# Side-chain replacements in a minibinder against QseB

The target was QseB, a DNA-binding transcriptional regulator from Enterobacterales, in a sequence that may cover only one domain. The binding site centred on a helix and nearby loops, and the binder was a 94-residue miniprotein.

Target sequence: MRHGQVTLNPGNLVATLAGEPLALKPKEFALLELLLRNKGRVLPRKLIEEKLYNWDDDVSSNAVEVHVHHLRRKLGSEFIRTVHGIGYTLGDA

Starting binder: HHPNYAVVFDEKLERDGNGYMLIAELRDKNNEEVAVVTATIEDGKIDLKLTTDDPTLDVPEDLQAFILRRFREALEANGVKLTGEYTFEKEDLQ

A model of the two together, with the target as the first chain:
Amino acid sequence: MRHGQVTLNPGNLVATLAGEPLALKPKEFALLELLLRNKGRVLPRKLIEEKLYNWDDDVSSNAVEVHVHHLRRKLGSEFIRTVHGIGYTLGDA
Amino acid sequence: HHPNYAVVFDEKLERDGNGYMLIAELRDKNNEEVAVVTATIEDGKIDLKLTTDDPTLDVPEDLQAFILRRFREALEANGVKLTGEYTFEKEDLQ
């Protein structure tokens, strides 16, 4: 899977940025994979939460926002775009 | 500010629907992130949520006040009207 200079292999759980290994926590990896599988879509916050967490997980109310923040720190602030009132999508490559 | 913690503010104000969101990182003396603080606003009230992997993390009240003050200043600088009301809750990140 690829977008811009980011690659992700869900088979071996490896991500790279510009060919260099990228250390992602489990939920960060899952969020990145979800966005890559849904290129061109704006994913609502509630949909992201449902895909990342089970019904019985004790999830903080800002968990998605925290994971987006961490991904932006690691990938660049423009990699994930907020569509206000709707959700998140990949930025232009 | 505090002998055990530093606060790193994300200066970019993001709007989510009809609200605003601000983010800051709480870092230890080794510059390692120990928590993330988010501020959301509804009807002029600031909701602060601290999210951490460490359930034993205790944030002193003066550090909470500092974070709130900086978020309030940023919001007011962007024309957001605030009531002065706020909440501060610690939540575990999963």

The target helix presented Glu65, Val66, His67, His69, His70, Arg72 and Arg73, with Lys25, Tyr53, Ser60, Thr82 and His84 in the surrounding surface. All structures and outcomes here were predicted computationally, and none was tested by experiment. Each variant was compared with the baseline, meaning the best design up to that point.

## 1. Glu14 to aspartate

Aspartate in place of the binder's Glu14 left predicted binding essentially unchanged. The shorter loop residue kept the hydrogen bond to target Thr82 but lost the salt bridge to Arg72, suggesting that the bridge was dispensable. Glu14 stayed.

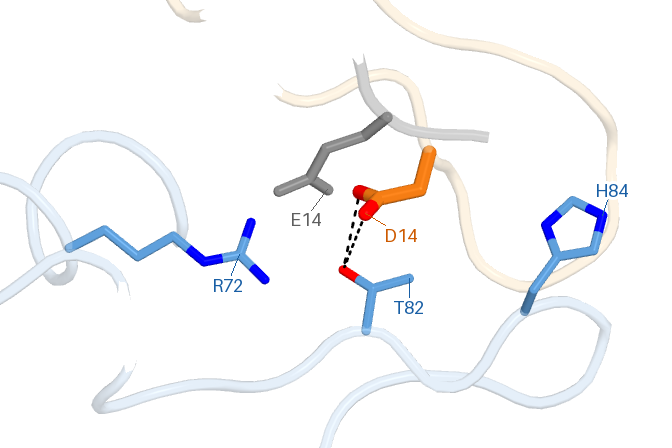
Aspartate (orange) in place of Glu14 (gray), with target Arg72, Thr82 and His84 (blue). Here and below, any dashes link polar atoms that lie close in one sampled model; the discussion ignores those that don't recur across predictions.

## 2. Gln94 to isoleucine

With isoleucine in place of Gln94, the binder's C-terminal residue, predicted affinity held about level. Isoleucine kept a backbone hydrogen bond to target Tyr53 and traded hydrogen bonds to His67 and the Asp58 backbone for packing against Tyr53, Asp58 and Val59. It was not adopted.

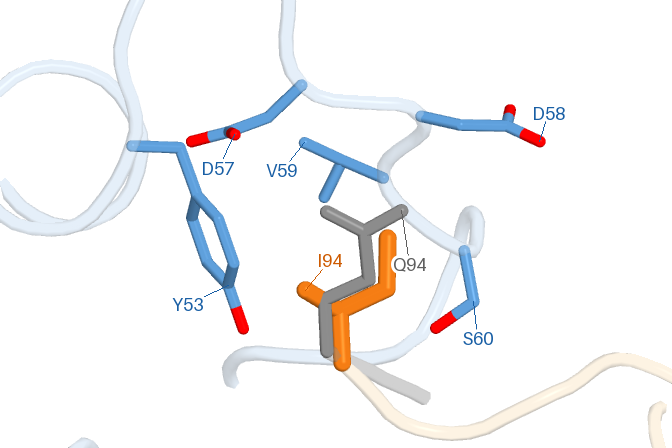
Isoleucine in place of Gln94, near target Tyr53, Asp58 and Val59.

## 3. Gln94 to histidine

Histidine in place of binder Gln94 was also about equal by the score, and the baseline stood. Only the backbone hydrogen bond to target Tyr53 survived, so glutamine's other bonds probably contributed little.

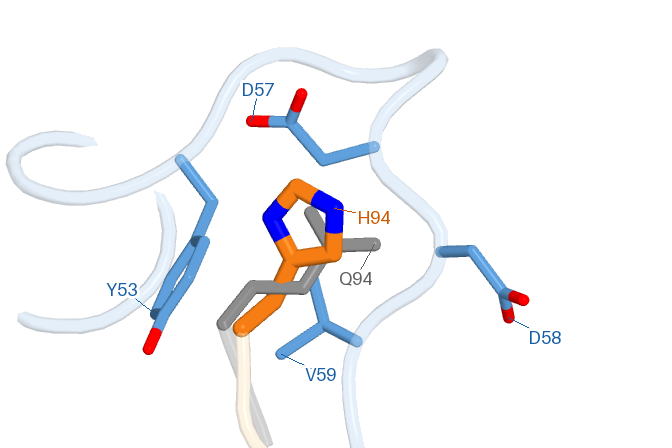
Histidine in place of Gln94, near target Tyr53, Asp58 and Val59.

## 4. Arg15 to glutamate

Glutamate in place of Arg15, in a binder loop, made no real difference to predicted binding. Both residues lay against target His84 and hydrogen-bonded to it through their backbone, which may explain why reversing the charge was tolerated. Arg15 remained.

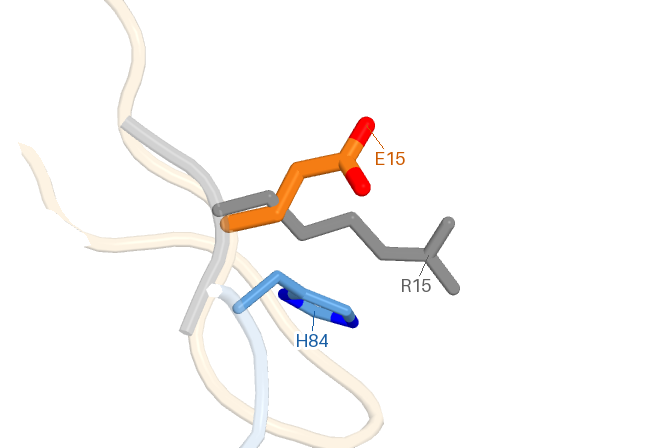
Glutamate in place of Arg15, beside target His84.

## 5. Asp53 to glutamate

With glutamate in place of the binder's loop residue Asp53, predicted affinity increased, and this variant became the baseline. The longer side chain kept the salt bridge to target Lys25 and also packed against it.

Elsewhere, binder Thr51 met target Val66, binder Glu91 met target Ser61, and binder Asp16 no longer sat close to the like charge of target Glu65. Binder Gln94 lost its backbone bond to target His67. The salt bridge existed before and after, so the gain may have come from these wider adjustments.

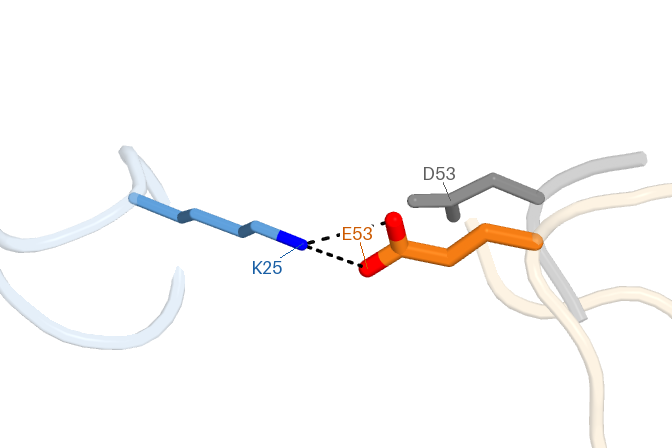
Glutamate in place of Asp53, beside target Lys25.

## 6. Asp16 to tyrosine

Tyrosine in place of binder Asp16 greatly improved predicted binding and was carried forward. In this loop, aspartate had hydrogen-bonded to the backbone of target Gly85, whereas tyrosine bonded to target Glu65. A neutral hydrogen-bond donor plausibly suited that acidic neighbourhood better than another carboxylate.

Binder Glu11 also gained a hydrogen bond and packing with target His69, while target His84 lost its packing with binder Glu14 and its bond to the backbone of binder Arg15.

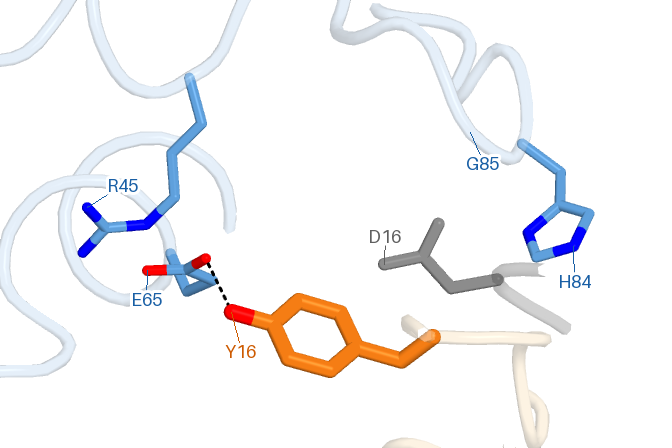
Tyrosine in place of Asp16, among target Arg45, Glu65, His84 and Gly85.

## 7. Glu14 to serine

Serine in place of binder Glu14 sharply decreased predicted affinity and was dropped. It only grazed target His84, losing both the Arg72 salt bridge and the Thr82 hydrogen bond. Aspartate had given up the bridge harmlessly on an earlier baseline, so the Thr82 bond, or the negative charge itself, was probably what mattered.

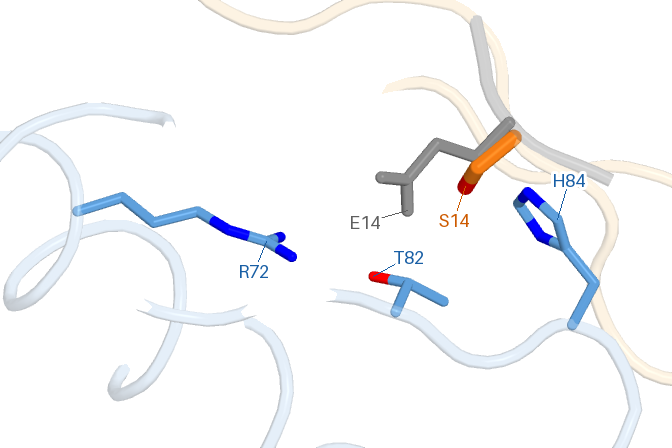
Serine in place of Glu14, with target Arg72, Thr82 and His84.

## 8. Asp92 to leucine

Leucine in place of Asp92, on the binder's fifth strand, was superior by the score and joined the baseline. Both residues merely brushed target Ser60, so the contacts did not explain the gain. Leucine generally suits a strand better than aspartate and may have steadied the binder's own structure.

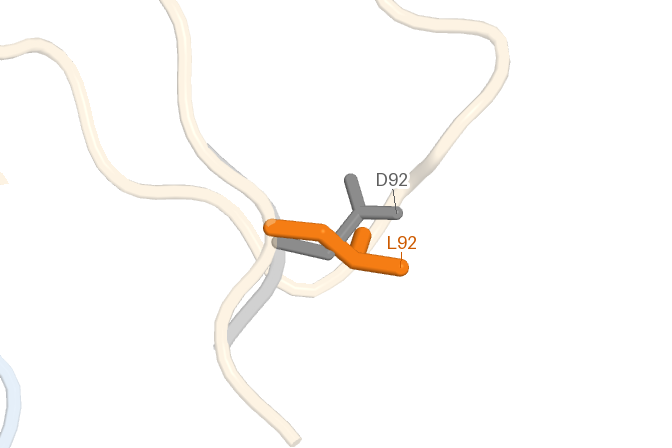
Leucine in place of Asp92, with no target residue near enough to be drawn.

## 9. Met21 to lysine

With lysine in place of Met21, on the binder's second strand, predicted binding was reduced. Lysine rested against target Glu65 as methionine had and added a salt bridge, but binder Tyr16 lost its hydrogen bond and packing with that glutamate. The new charge pair apparently displaced a more valuable interaction, and Met21 was retained.

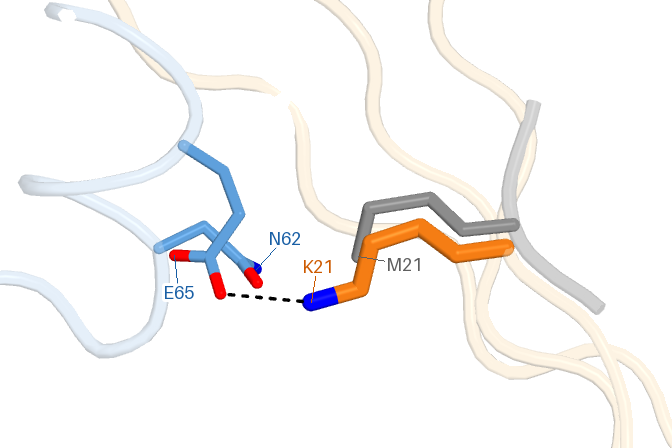
Lysine in place of Met21, near target Asn62 and Glu65.

## 10. Glu53 to valine

Valine in place of binder Glu53 left predicted affinity about the same, and glutamate stayed. Valine lost the salt bridge to target Lys25 and made no consistent contact of its own. This suggested that the earlier gain here owed more to removing aspartate than to engaging the lysine.

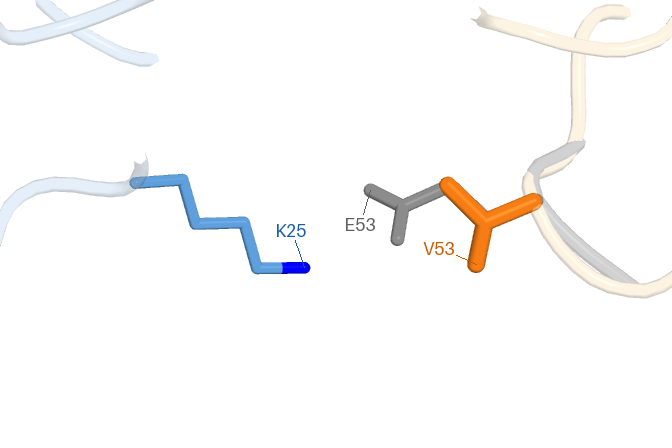
Valine in place of Glu53, with target Lys25.

## 11. Gln94 to asparagine

Asparagine in place of binder Gln94 was roughly level by the score and was not kept. In this baseline, glutamine only leaned on target Tyr53. Asparagine instead formed a backbone hydrogen bond to that tyrosine and a bond to the target's Asp58 backbone. Again, contacts at the chain's end seemed to count for little.

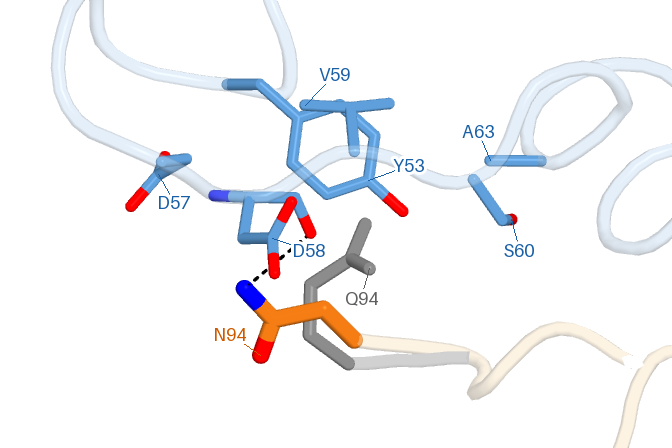
Asparagine in place of Gln94, near target Tyr53, Asp58 and Ser60.

## 12. Glu91 to valine

With valine in place of Glu91, on the binder's fifth strand, predicted binding was effectively unchanged. Valine still touched target Ser60 but gave up the packing and hydrogen bonds with Ser61. Binder Thr51 gained a hydrogen bond to target Asn62, while binder Leu93 lost contact with target Ala63. These changes were perhaps minor or offsetting, and Glu91 stayed.

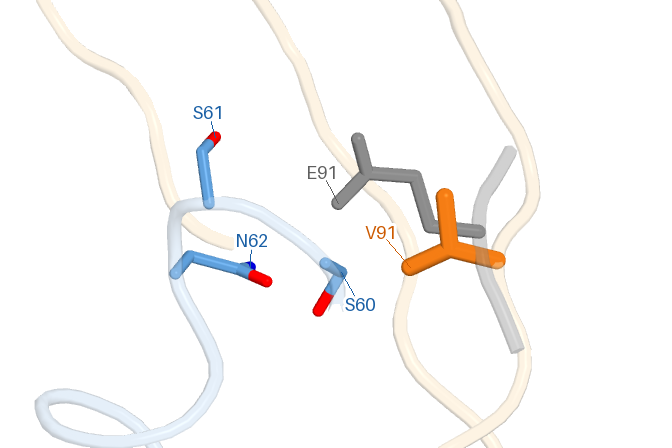
Valine in place of Glu91, alongside target Ser60, Ser61 and Asn62.

## 13. Glu33 to leucine

Leucine in place of the binder's loop residue Glu33 was far inferior by the score and was discarded. Glutamate had packed against and hydrogen-bonded to target His70 and formed a salt bridge with Arg73. Leucine scarcely reached His70, and its hydrocarbon side chain likely suited this polar, basic patch poorly.

Packing was also lost between binder Val36 and target His70, and between binder Gln94 and target Tyr53, although binder Arg15 regained its backbone bond to target His84.

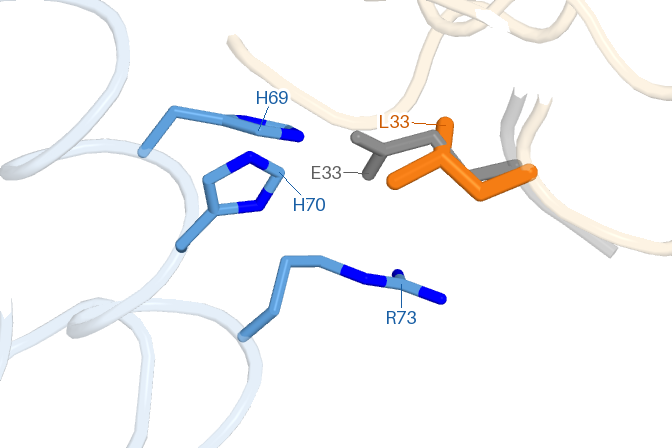
Leucine in place of Glu33, with target His69, His70 and Arg73.

## 14. Leu93 to tyrosine

Tyrosine in place of Leu93, on the binder's fifth strand, decreased predicted affinity, so leucine remained. Leucine had nestled against target Ala63, Val66 and His67. Tyrosine lost the Ala63 contact, and neighbouring binder Gln94 came away from target Tyr53. The larger ring probably fitted this surface less well.

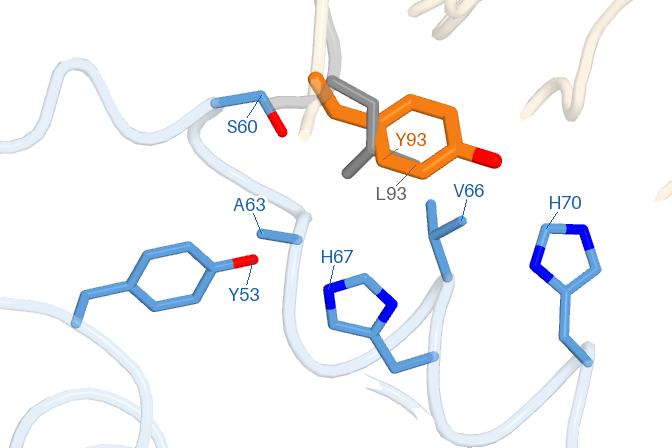
Tyrosine in place of Leu93, among target Tyr53, Ala63, Val66 and His67.

## 15. Glu33 to alanine

Alanine in place of binder Glu33 reduced predicted binding and was set aside. The interactions with target His70 and Arg73 disappeared, as did the packing of binder Gln94 against target Tyr53. Both nonpolar replacements thus pointed to a need for the carboxylate, though the contacts did not establish why leucine cost more.

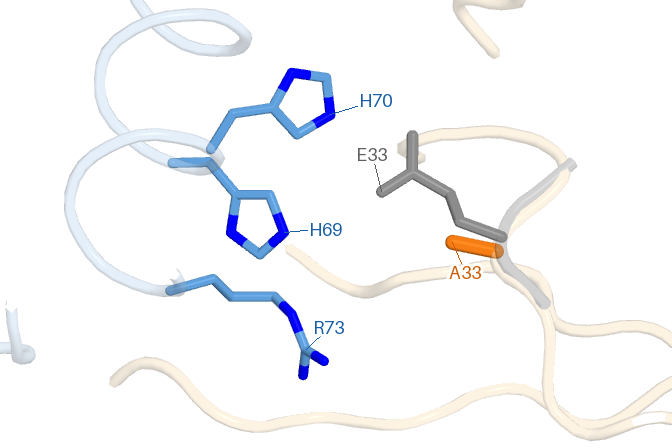
Alanine in place of Glu33, with target His69, His70 and Arg73.

## 16. Arg15 to leucine

With leucine in place of binder Arg15, predicted affinity hardly moved, and the baseline stood. Leucine packed against target His84 without arginine's hydrogen bond. Binder Gln94 no longer rested on target Tyr53, and binder Tyr16 lost its packing with target Glu65 while keeping the hydrogen bond. As with glutamate, the positive charge seemed unnecessary.

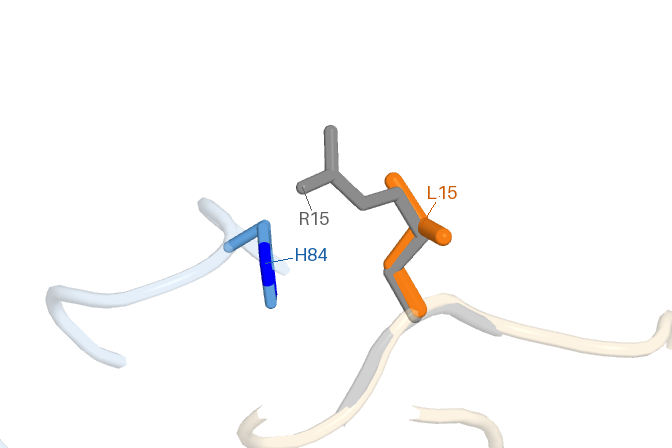
Leucine in place of Arg15, beside target His84.

## The best design and what the target wanted

The best design carried tyrosine in place of Asp16, glutamate in place of Asp53 and leucine in place of Asp92. It was far superior to the start by the score, and its interface was predicted with confidence.

Final binder: HHPNYAVVFDEKLERYGNGYMLIAELRDKNNEEVAVVTATIEDGKIDLKLTTEDPTLDVPEDLQAFILRRFREALEANGVKLTGEYTFEKELLQ

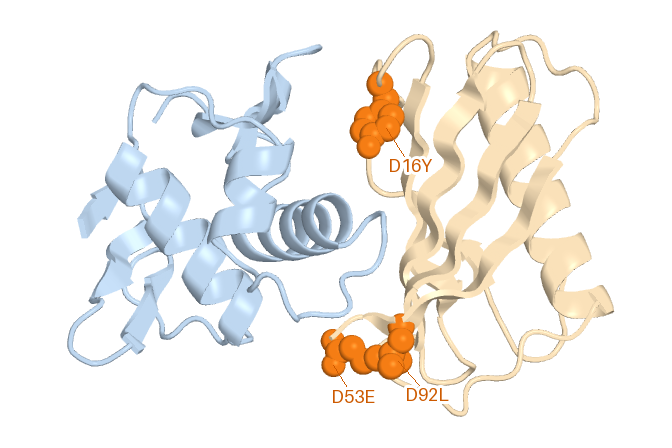
The final complex, with the target pale blue, the binder pale orange and the side chains that differ from the start as orange spheres.

The predictions favored acidic side chains at binder positions 14 and 33, the first reaching target Thr82 near Arg72 and the second meeting target His70 and Arg73. At target Glu65, they favored a tyrosine hydrogen bond from binder position 16, with uncharged methionine at 21. Leucine was preferred to tyrosine at binder position 93, against target Ala63, Val66 and His67, and to aspartate at 92. Binder Glu11, Ile23, Glu25 and Val36 also lined the target helix, but their importance was untested.

Binder positions 15, 91 and 94 tolerated the replacements tried, and 53 accepted glutamate or valine. The predictions argued against aspartate at 16, 53 or 92, serine at 14, nonpolar residues at 33, a bulky ring at 93, and a lysine at 21 that appeared to compete with binder Tyr16 for target Glu65.